Side-chain swaps in a nanobody against a Bradyrhizobium protein

The target is a PEPxxWA-CTERM sorting domain-containing protein from Bradyrhizobium: MNKSRLIALALMVLAFAGVTQRADAMVVTYNLSLTPTDGSPYSGSGLLTLDRPVAASGLDTIAAADITGLTFTIDGHTFGLGIPKFTLVTVQFLNGALYDITSSGFSTDNYVSLFTTAVYSYYDMHTGHGSNGVLTATLAATPAVPEPSTWAMLILGFAAVGFMAYRRRNAPAAA

The starting binder is a 113-residue nanobody: EVQLVESGGGVVQPGGSLRLSCVASRIISRLEDMAWYRQTPGNQRDWLATIIIGDLTNYADSVKGRFTVSRDNAKNTVYLQMNSLRPEDTALYYCRDMIRQYWGQGTLVTVSS

This is the structural model for those sequences.
């Protein structure tokens, strides 16, 4: 067994470990709702994703590094992280519930804007469509049993067997 | 109660410049998303420029490159710098709080020789 095959096997195990690491990585998802309170017909939705749980009590200000995604969709327009003219100021939870998402941005259409806090304001300068209302969040159902837990056990098993076979046949000599 | 007050309008020759100010009352504790509009007689208000949190800006095509929106949060004030003014820029100019939907009362700009 040559060095190239051992390197290829190690890379495959690292690739599988990367997949299992993603399965073990915490992803917390909130479904966001933009619900009009001004009689407007234009409601919206969104997603907030974090890489850690929210504190169950007290004020939790989510660090920017812990926010892995934020999007809003309203009246066919999309806003959020990754759209060029979008600013996220803060995300806060109080006693495990959403307290505030302070953000503002334009869609890819320069004439369309969204502002959020615990409330929101949407306006489209082209159509005159607009809505104002409340921003709420509900914790999305976590994936039931992660399929990756089974794959993680299989990958760890293959890695363990491969490592033991590697040690028996060509223990890491100073080669 | 009056929430937004525009000022700085006046008479200017074509090619001239003006800076408009929009002062928000202290009831508006923080300027977030603010816009400028203008209106000519018999027409609806036309959007000109918007400034949002982070000082990101967008402009209507008719004023892009000539007008600049800015703000000074310490003074609770939004500005519209208008350069290279043309007779068709003659209008009543309004600021708008895009969050709370307040309008100012307007300031008149007249561009004529």
């Amino acid at each position: 067994m040559n060095k190239s095959r051992l390197i290829a096997l190690a890379l495959m195990v690292l690739a599988f470990a990367g997949v299992t690491q993603r399965a073990d990585a915490m992803v917390v998802t909130y479904n966001l709702s933009l619900t009009p309170t001004d009689g407007s017909p234009y409601s919206g939705s969104g997603l907030l994703t974090l890489d850690r749980p929210v504190a169950a009590s007290g004020l939790d200000t989510i660090a920017a590094a812990d926010i892995t995604g934020l999007t809003f969709t309203i009246d066919g327009h999309t806003f959020g992280l990754g759209i060029p003219k979008f600013t996220l100021v803060t995300v806060q939870f109080l006693n495990g519930a959403l307290y505030d998402i302070t953000s503002s941005g334009f869609s890819t259409d320069n004439y369309v804007s969204l502002f959020t806090t615990a409330v929101y304001s949407y306006y489209d300068m082209h159509t005159g469509h607009g809505s104002n209302g409340v921003l709420t969040a509900t914790l999305a159902a976590t994936p039931a049993v992660p399929e990756p837990s089974t794959w993680a056990m299989l990958i760890l098993g293959f890695a363990a067997v491969g490592f033991m076979a590697y040690r028996r046949r060509n223990a890491p000599a100073a080669a | 109660e009056v929430q937004l007050v525009e000022s700085g309008g006046g008479v200017v020759q074509p090619g001239g410049s003006l800076r408009l100010s929009c002062v928000a009352s202290r009831i508006i504790s923080r300027l977030e998303d603010m816009a400028w509009y203008r209106q000519t007689p018999g027409n609806q208000r036309d959007w000109l420029a918007t400034i949002i949190i982070g000082d990101l800006t967008n402009y209507a095509d008719s004023v892009k490159g000539r007008f600049t929106v800015s703000r000074d949060n310490a003074k609770n004030t939004v500005y519209l710098q208008m350069n290279s003014l043309r007779p068709e820029d003659t209008a009543l100019y309004y600021c708008r709080d895009m969050i709370r939907q307040y309008w100012g009362q307007g300031t008149l700009v007249t561009v004529s020789s």

The target site is a strand surface including Thr87, Ser104, Phe106, Phe115 and Tyr123, bordered by loop residues such as Lys85, Asn110 and Tyr111. Numbering is sequential along each chain. All structures and binding effects here are computed, not measured, and may be mistaken. Each variant is built on and compared with the incumbent, the best design so far.

I53L changes CDR2 Ile53, which rests against target Thr87, Val89, Ser104 and Phe115 and hydrogen-bonds to Thr87 through its backbone. Is the swap predicted to be favourable or unfavourable for binding?

Result: Favourable, and it carries forward. Leucine keeps the hydrogen bond and trades target Val89 for Ser103. Branching farther from the backbone probably suits this spot.

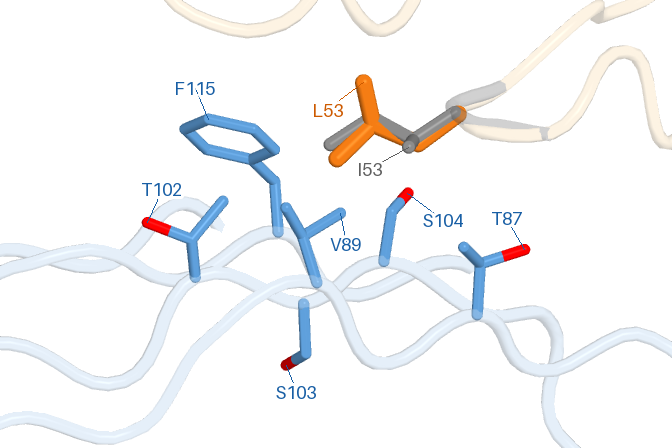
I53L near target Thr87, Ser103 and Phe115, with the old side chain gray, the new one orange and target residues blue. Here and below, any dashes link polar atoms that lie close in one sampled model; the description keeps to bonds found in a majority of the models.

L53R replaces that leucine, seated against target Thr87, Ser103, Ser104 and Phe115. Which predicted label fits: beneficial, detrimental or neutral?

Result: Strongly detrimental. No reliable pose emerges. A long, charged side chain probably fits poorly among these uncharged residues.

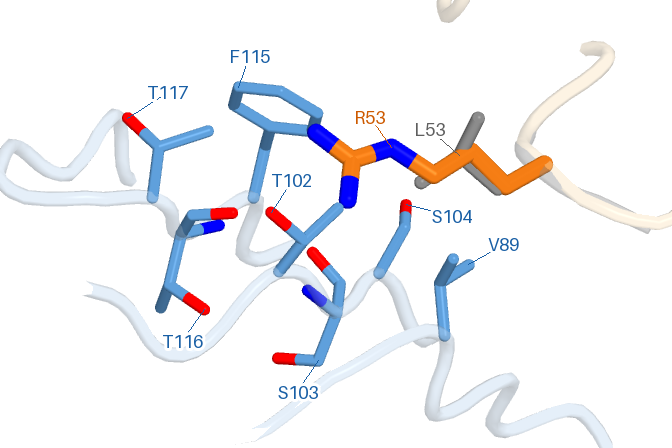
L53R overlaid on the earlier pose, near target Ser104 and Phe115.

L53V shortens the same leucine, while Q101N shortens CDR3 Gln101, which grazes target Ser121 and Asn132. Is this variant a stronger predicted binder than the incumbent?

Result: No, much weaker. Its placement on the target is uncertain. Lost leucine packing is a plausible cause, but this pair cannot separate the swaps.

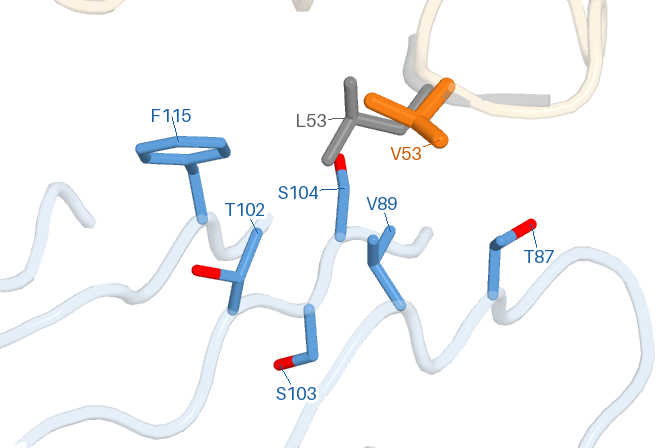
L53V near target Thr87, Ser103 and Phe115.

T57I alters CDR2 Thr57, whose backbone hydrogen-bonds to target Lys85. Is the variant modelled as a weaker or stronger partner?

Result: Much weaker, it appears, with no dependable pose. A backbone contact alone does not explain this; the threonine hydroxyl may help shape the loop.

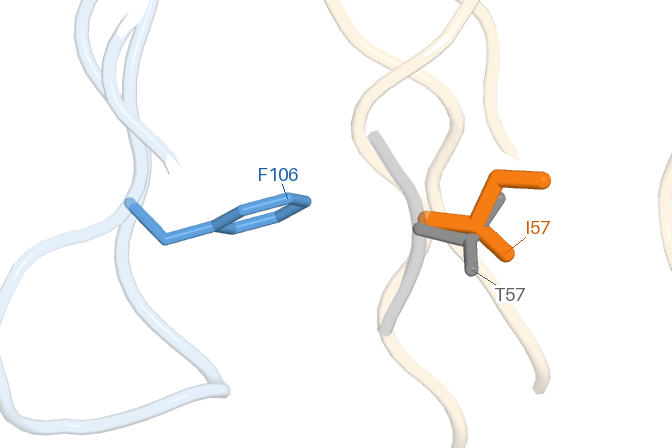
T57I overlaid on the earlier pose, near target Phe106.

I52F puts a ring in place of CDR2 Ile52, which lies on target Ser104, Gly105 and Phe106. Which is expected to bind more strongly, variant or incumbent?

Result: The incumbent, by far. The variant finds no convincing position, perhaps because the ring is too bulky this close to the target strand.

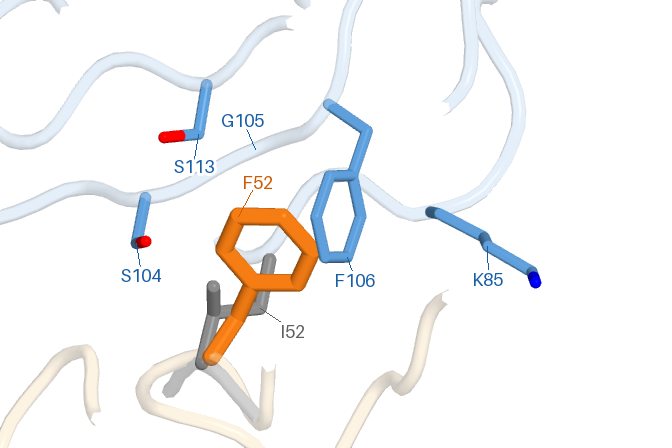
I52F overlaid on the earlier pose, near target Ser104, Gly105 and Phe106.

I99V trims CDR3 Ile99, which leans on target Phe115. Is the predicted effect on binding favourable or unfavourable?

Result: Favourable, and the swap is kept. Valine still meets Phe115, so the contacts offer no explanation; the smaller side chain may simply sit more comfortably.

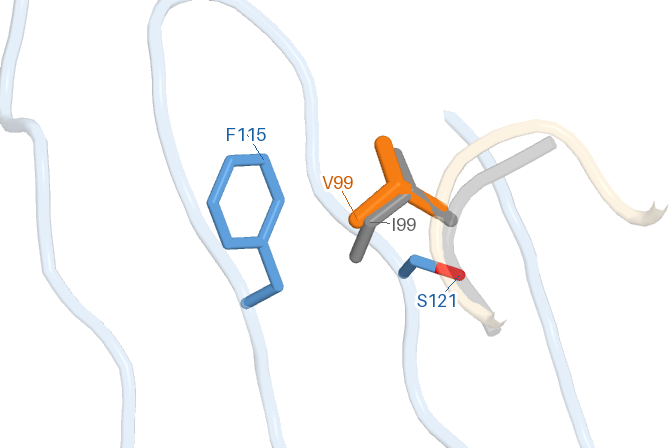
I99V near target Phe115 and Ser121.

D33T replaces CDR1 Asp33, which hydrogen-bonds to target Ser104 and contacts Phe115. Is it predicted to be beneficial, detrimental or neutral?

Result: Detrimental. Threonine only brushes target Ser104, Ser113 and Phe115, and binder Asp61 loses a backbone hydrogen bond to target Tyr111. Threonine probably lacks the carboxylate's reach toward Ser104.

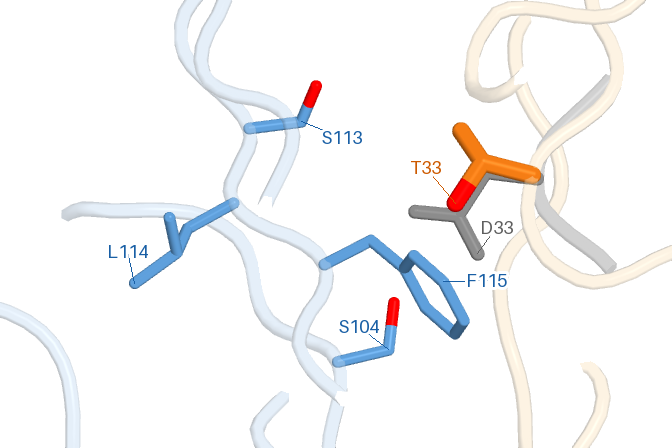
D33T near target Ser104, Ser113 and Phe115.

L53D puts an acid where Leu53 meets target Thr87, Ser103, Ser104 and Phe115, while R96K changes CDR3 Arg96, here only just touching target Tyr123. Is this variant a stronger predicted binder than the incumbent?

Result: No, far weaker, and without a trustworthy pose. Burying a charge at 53 could be costly, as arginine suggested, though R96K may also contribute.

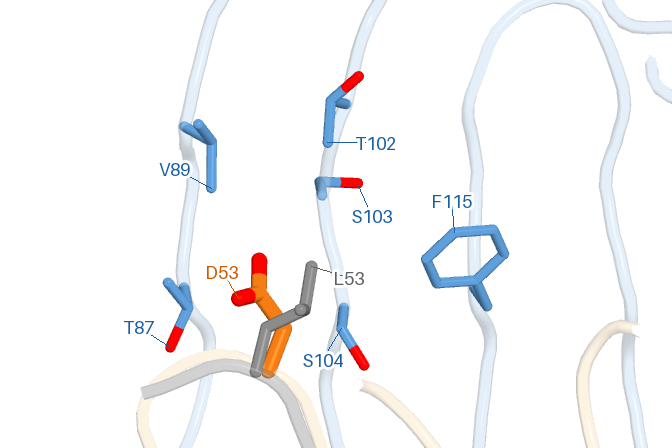
L53D overlaid on the earlier pose, near target Thr87, Ser104 and Phe115.

Y59F removes the hydroxyl of CDR2 Tyr59, which skims target Tyr111, and Q101D acidifies Gln101, at the fringe of target Ser121 and Asn132. Is the variant modelled as a weaker or stronger partner?

Result: Stronger, it appears, and both swaps stay. Phe59 still skims Tyr111, Asp101 has no lasting target contact, and binder Met98 gains a backbone hydrogen bond to target Tyr123. CDR3 may settle differently, but neither swap can be credited alone.

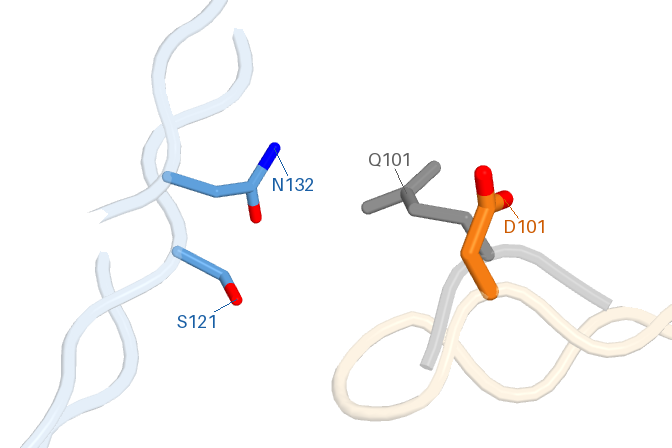
Q101D near target Ser121 and Asn132.

V99M lengthens Val99, which rests on target Phe115. Which is expected to bind more strongly, variant or incumbent?

Result: The incumbent, by a wide margin. Methionine keeps Phe115 and reaches target Val119, and binder Arg96 gains a hydrogen bond to target Tyr123. These additions do not explain the decline; a long, flexible side chain may suit the space poorly.

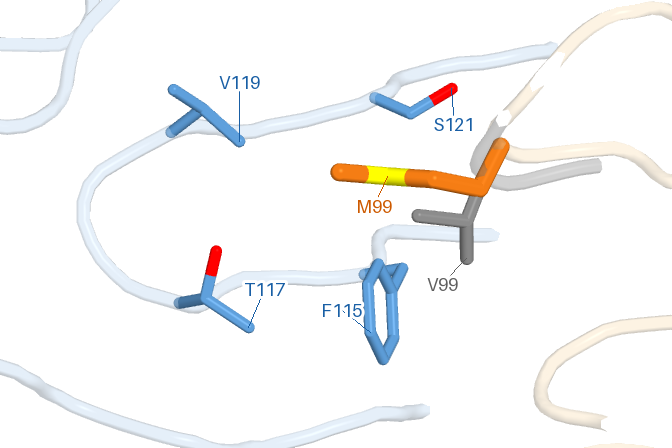
V99M near target Phe115 and Val119.

F59G removes the side chain of Phe59, in marginal contact with target Tyr111. Is that predicted to be favourable or unfavourable for binding?

Result: Neither; it looks neutral, and the incumbent stays. Glycine only grazes target Asn110. The ring apparently contributes little to the interface.

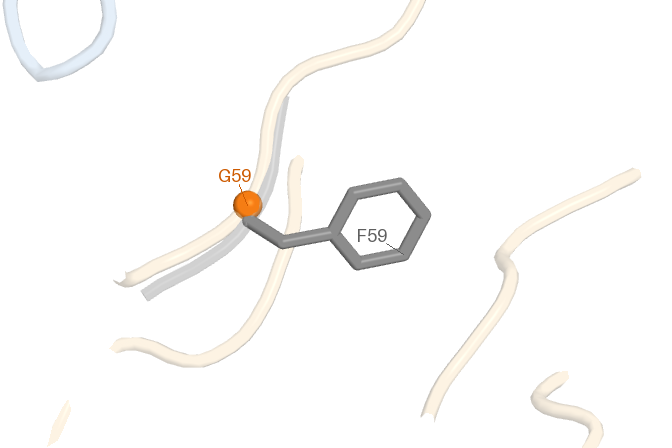
F59G, with no target residue close enough to be drawn.

V99I restores isoleucine where Val99 meets target Phe115. Which predicted label applies: beneficial, detrimental or neutral?

Result: Detrimental. The Phe115 contact persists, but binder Leu53 loses target Ser103. Valine has now outranked isoleucine in both directions, suggesting that extra bulk here nudges the binder out of position.

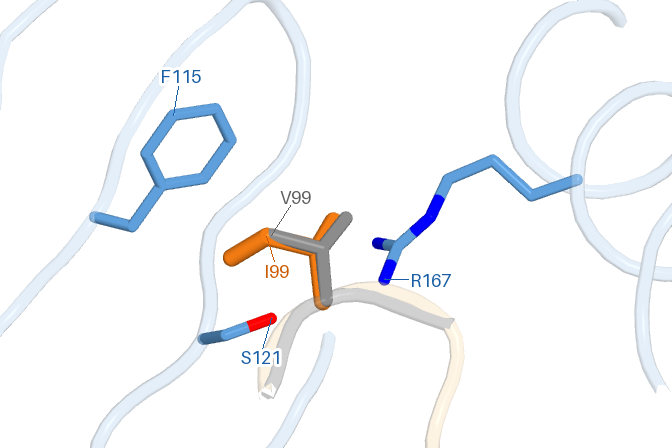
V99I near target Phe115 and Ser121, with the old binder overlaid on the new pose.

G54A adds a methyl group to CDR2 Gly54, which hardly reaches target Thr87. Is this variant a stronger predicted binder than the incumbent?

Result: No, weaker. Alanine presses on Thr87, while binder Leu53 loses its hydrogen bond to that residue and its packing against Thr87 and Ser103. The methyl seems to displace a more useful neighbour.

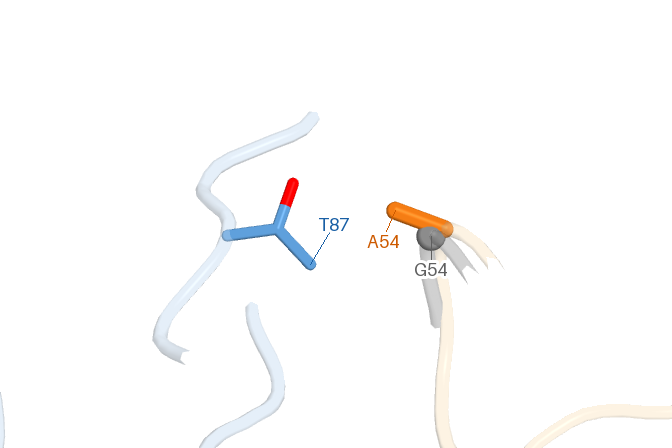
G54A beside target Thr87.

L53V, now alone, shortens the leucine lying against target Thr87, Ser103, Ser104 and Phe115. Is the variant modelled as a weaker or stronger partner?

Result: Much weaker, it appears. Valine retains the backbone bond to Thr87 but packs only against Ser104. It is probably too short, which could also account for the earlier result with Q101N.

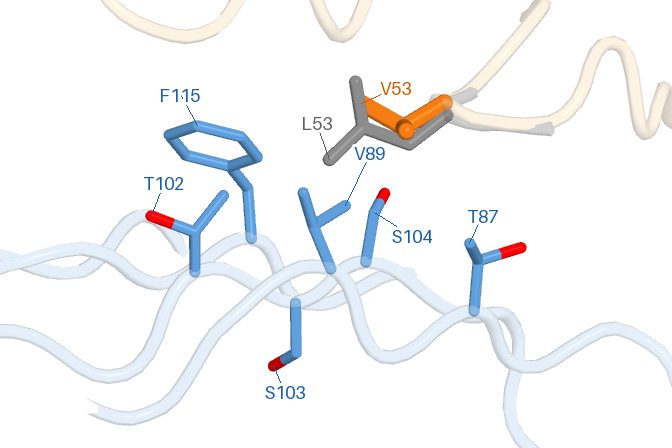
L53V near target Thr87, Ser104 and Phe115.

R96Y replaces Arg96, which now lies against target Tyr123. Which is expected to bind more strongly, variant or incumbent?

Result: The incumbent, by far. The variant cannot be placed with confidence. A rigid ring may be unable to follow arginine's path along Tyr123, and the lost charge could matter too.

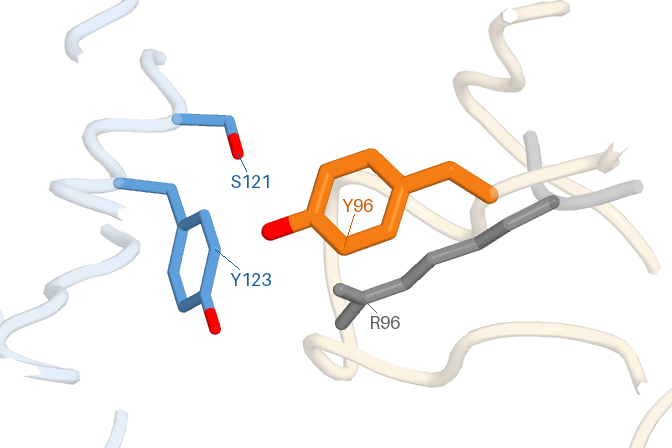
R96Y near target Ser121 and Tyr123.

L53I reverts the leucine that meets target Thr87, Ser103, Ser104 and Phe115, while G54S enlarges Gly54, just within reach of Thr87. Is the pair predicted to be favourable or unfavourable for binding?

Result: Very unfavourable. Ile53 contacts only target Val89, without the Thr87 hydrogen bond, and Ser54 grazes Thr87. Binder Glu32, Ile52 and Leu56 lose target Phe115, Gly105 and Phe86, respectively. Earlier single swaps suggest that both changes could be loosening CDR2.

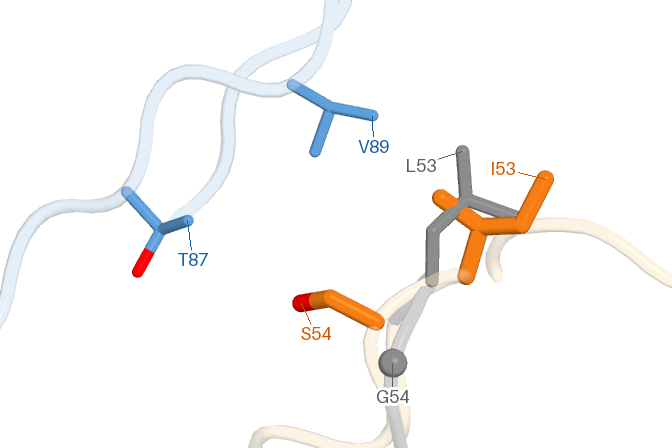
L53I and G54S near target Thr87 and Val89, with the old binder overlaid on the new pose.

I52L moves the branch point of Ile52, which lies on target Ser104, Gly105 and Phe106. Is it predicted to be beneficial, detrimental or neutral?

Result: Strongly detrimental. Leucine keeps those partners, but binder Leu53 loses target Ser103 and both its packing and hydrogen bond with Thr87. Isoleucine's shape probably helps position its neighbour, which neither replacement appears to manage.

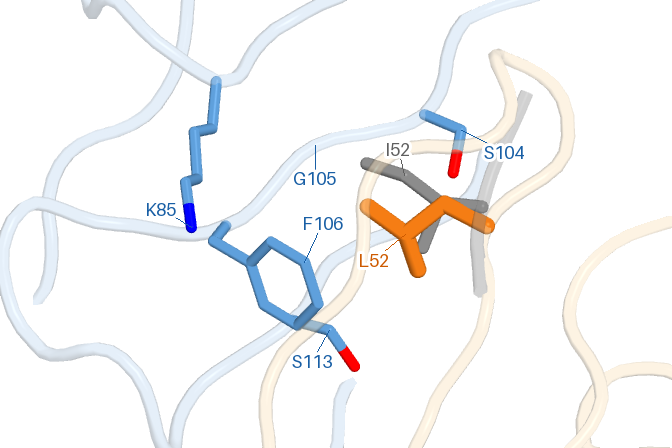
I52L near target Ser104, Gly105 and Phe106.

The best design carries I53L, Y59F, I99V and Q101D, has a confidently modelled interface, and is predicted to bind far better than the start: EVQLVESGGGVVQPGGSLRLSCVASRIISRLEDMAWYRQTPGNQRDWLATIILGDLTNFADSVKGRFTVSRDNAKNTVYLQMNSLRPEDTALYYCRDMVRDYWGQGTLVTVSS

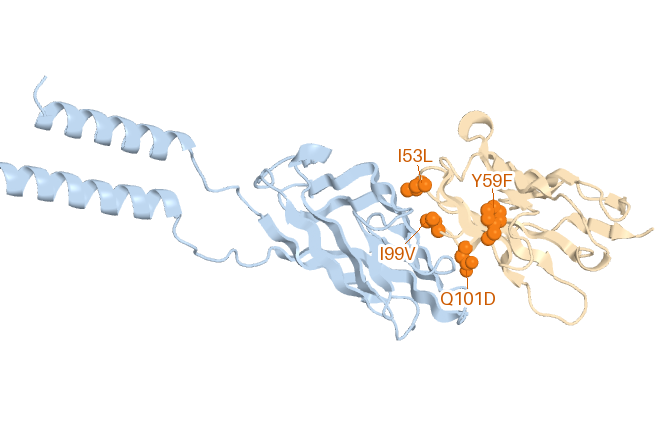
The final complex, with the target pale blue, the binder pale orange and side chains that differ from the start as orange spheres.

The predictions favour a closely fitted CDR2 on this target: isoleucine at binder 52 over target Ser104 to Phe106, leucine at 53 between Thr87 and Phe115, glycine at 54 to leave room, and threonine at 57 beside Lys85. Elsewhere they favour aspartate at 33 to hydrogen-bond with target Ser104, arginine at 96 against Tyr123, and compact valine at 99 on Phe115. Position 59 seems tolerant, and aspartate at 101 is supported only together with Y59F. Binder Trp47, Asn58 and Met98 also carry the modelled interface but remain untested.

The predictions argue against charge or a shorter side chain at 53, rings at 52 or 96, and added bulk at 54 or 99. Even isoleucine and leucine are not interchangeable here, and an extra contact does not ensure better predicted binding.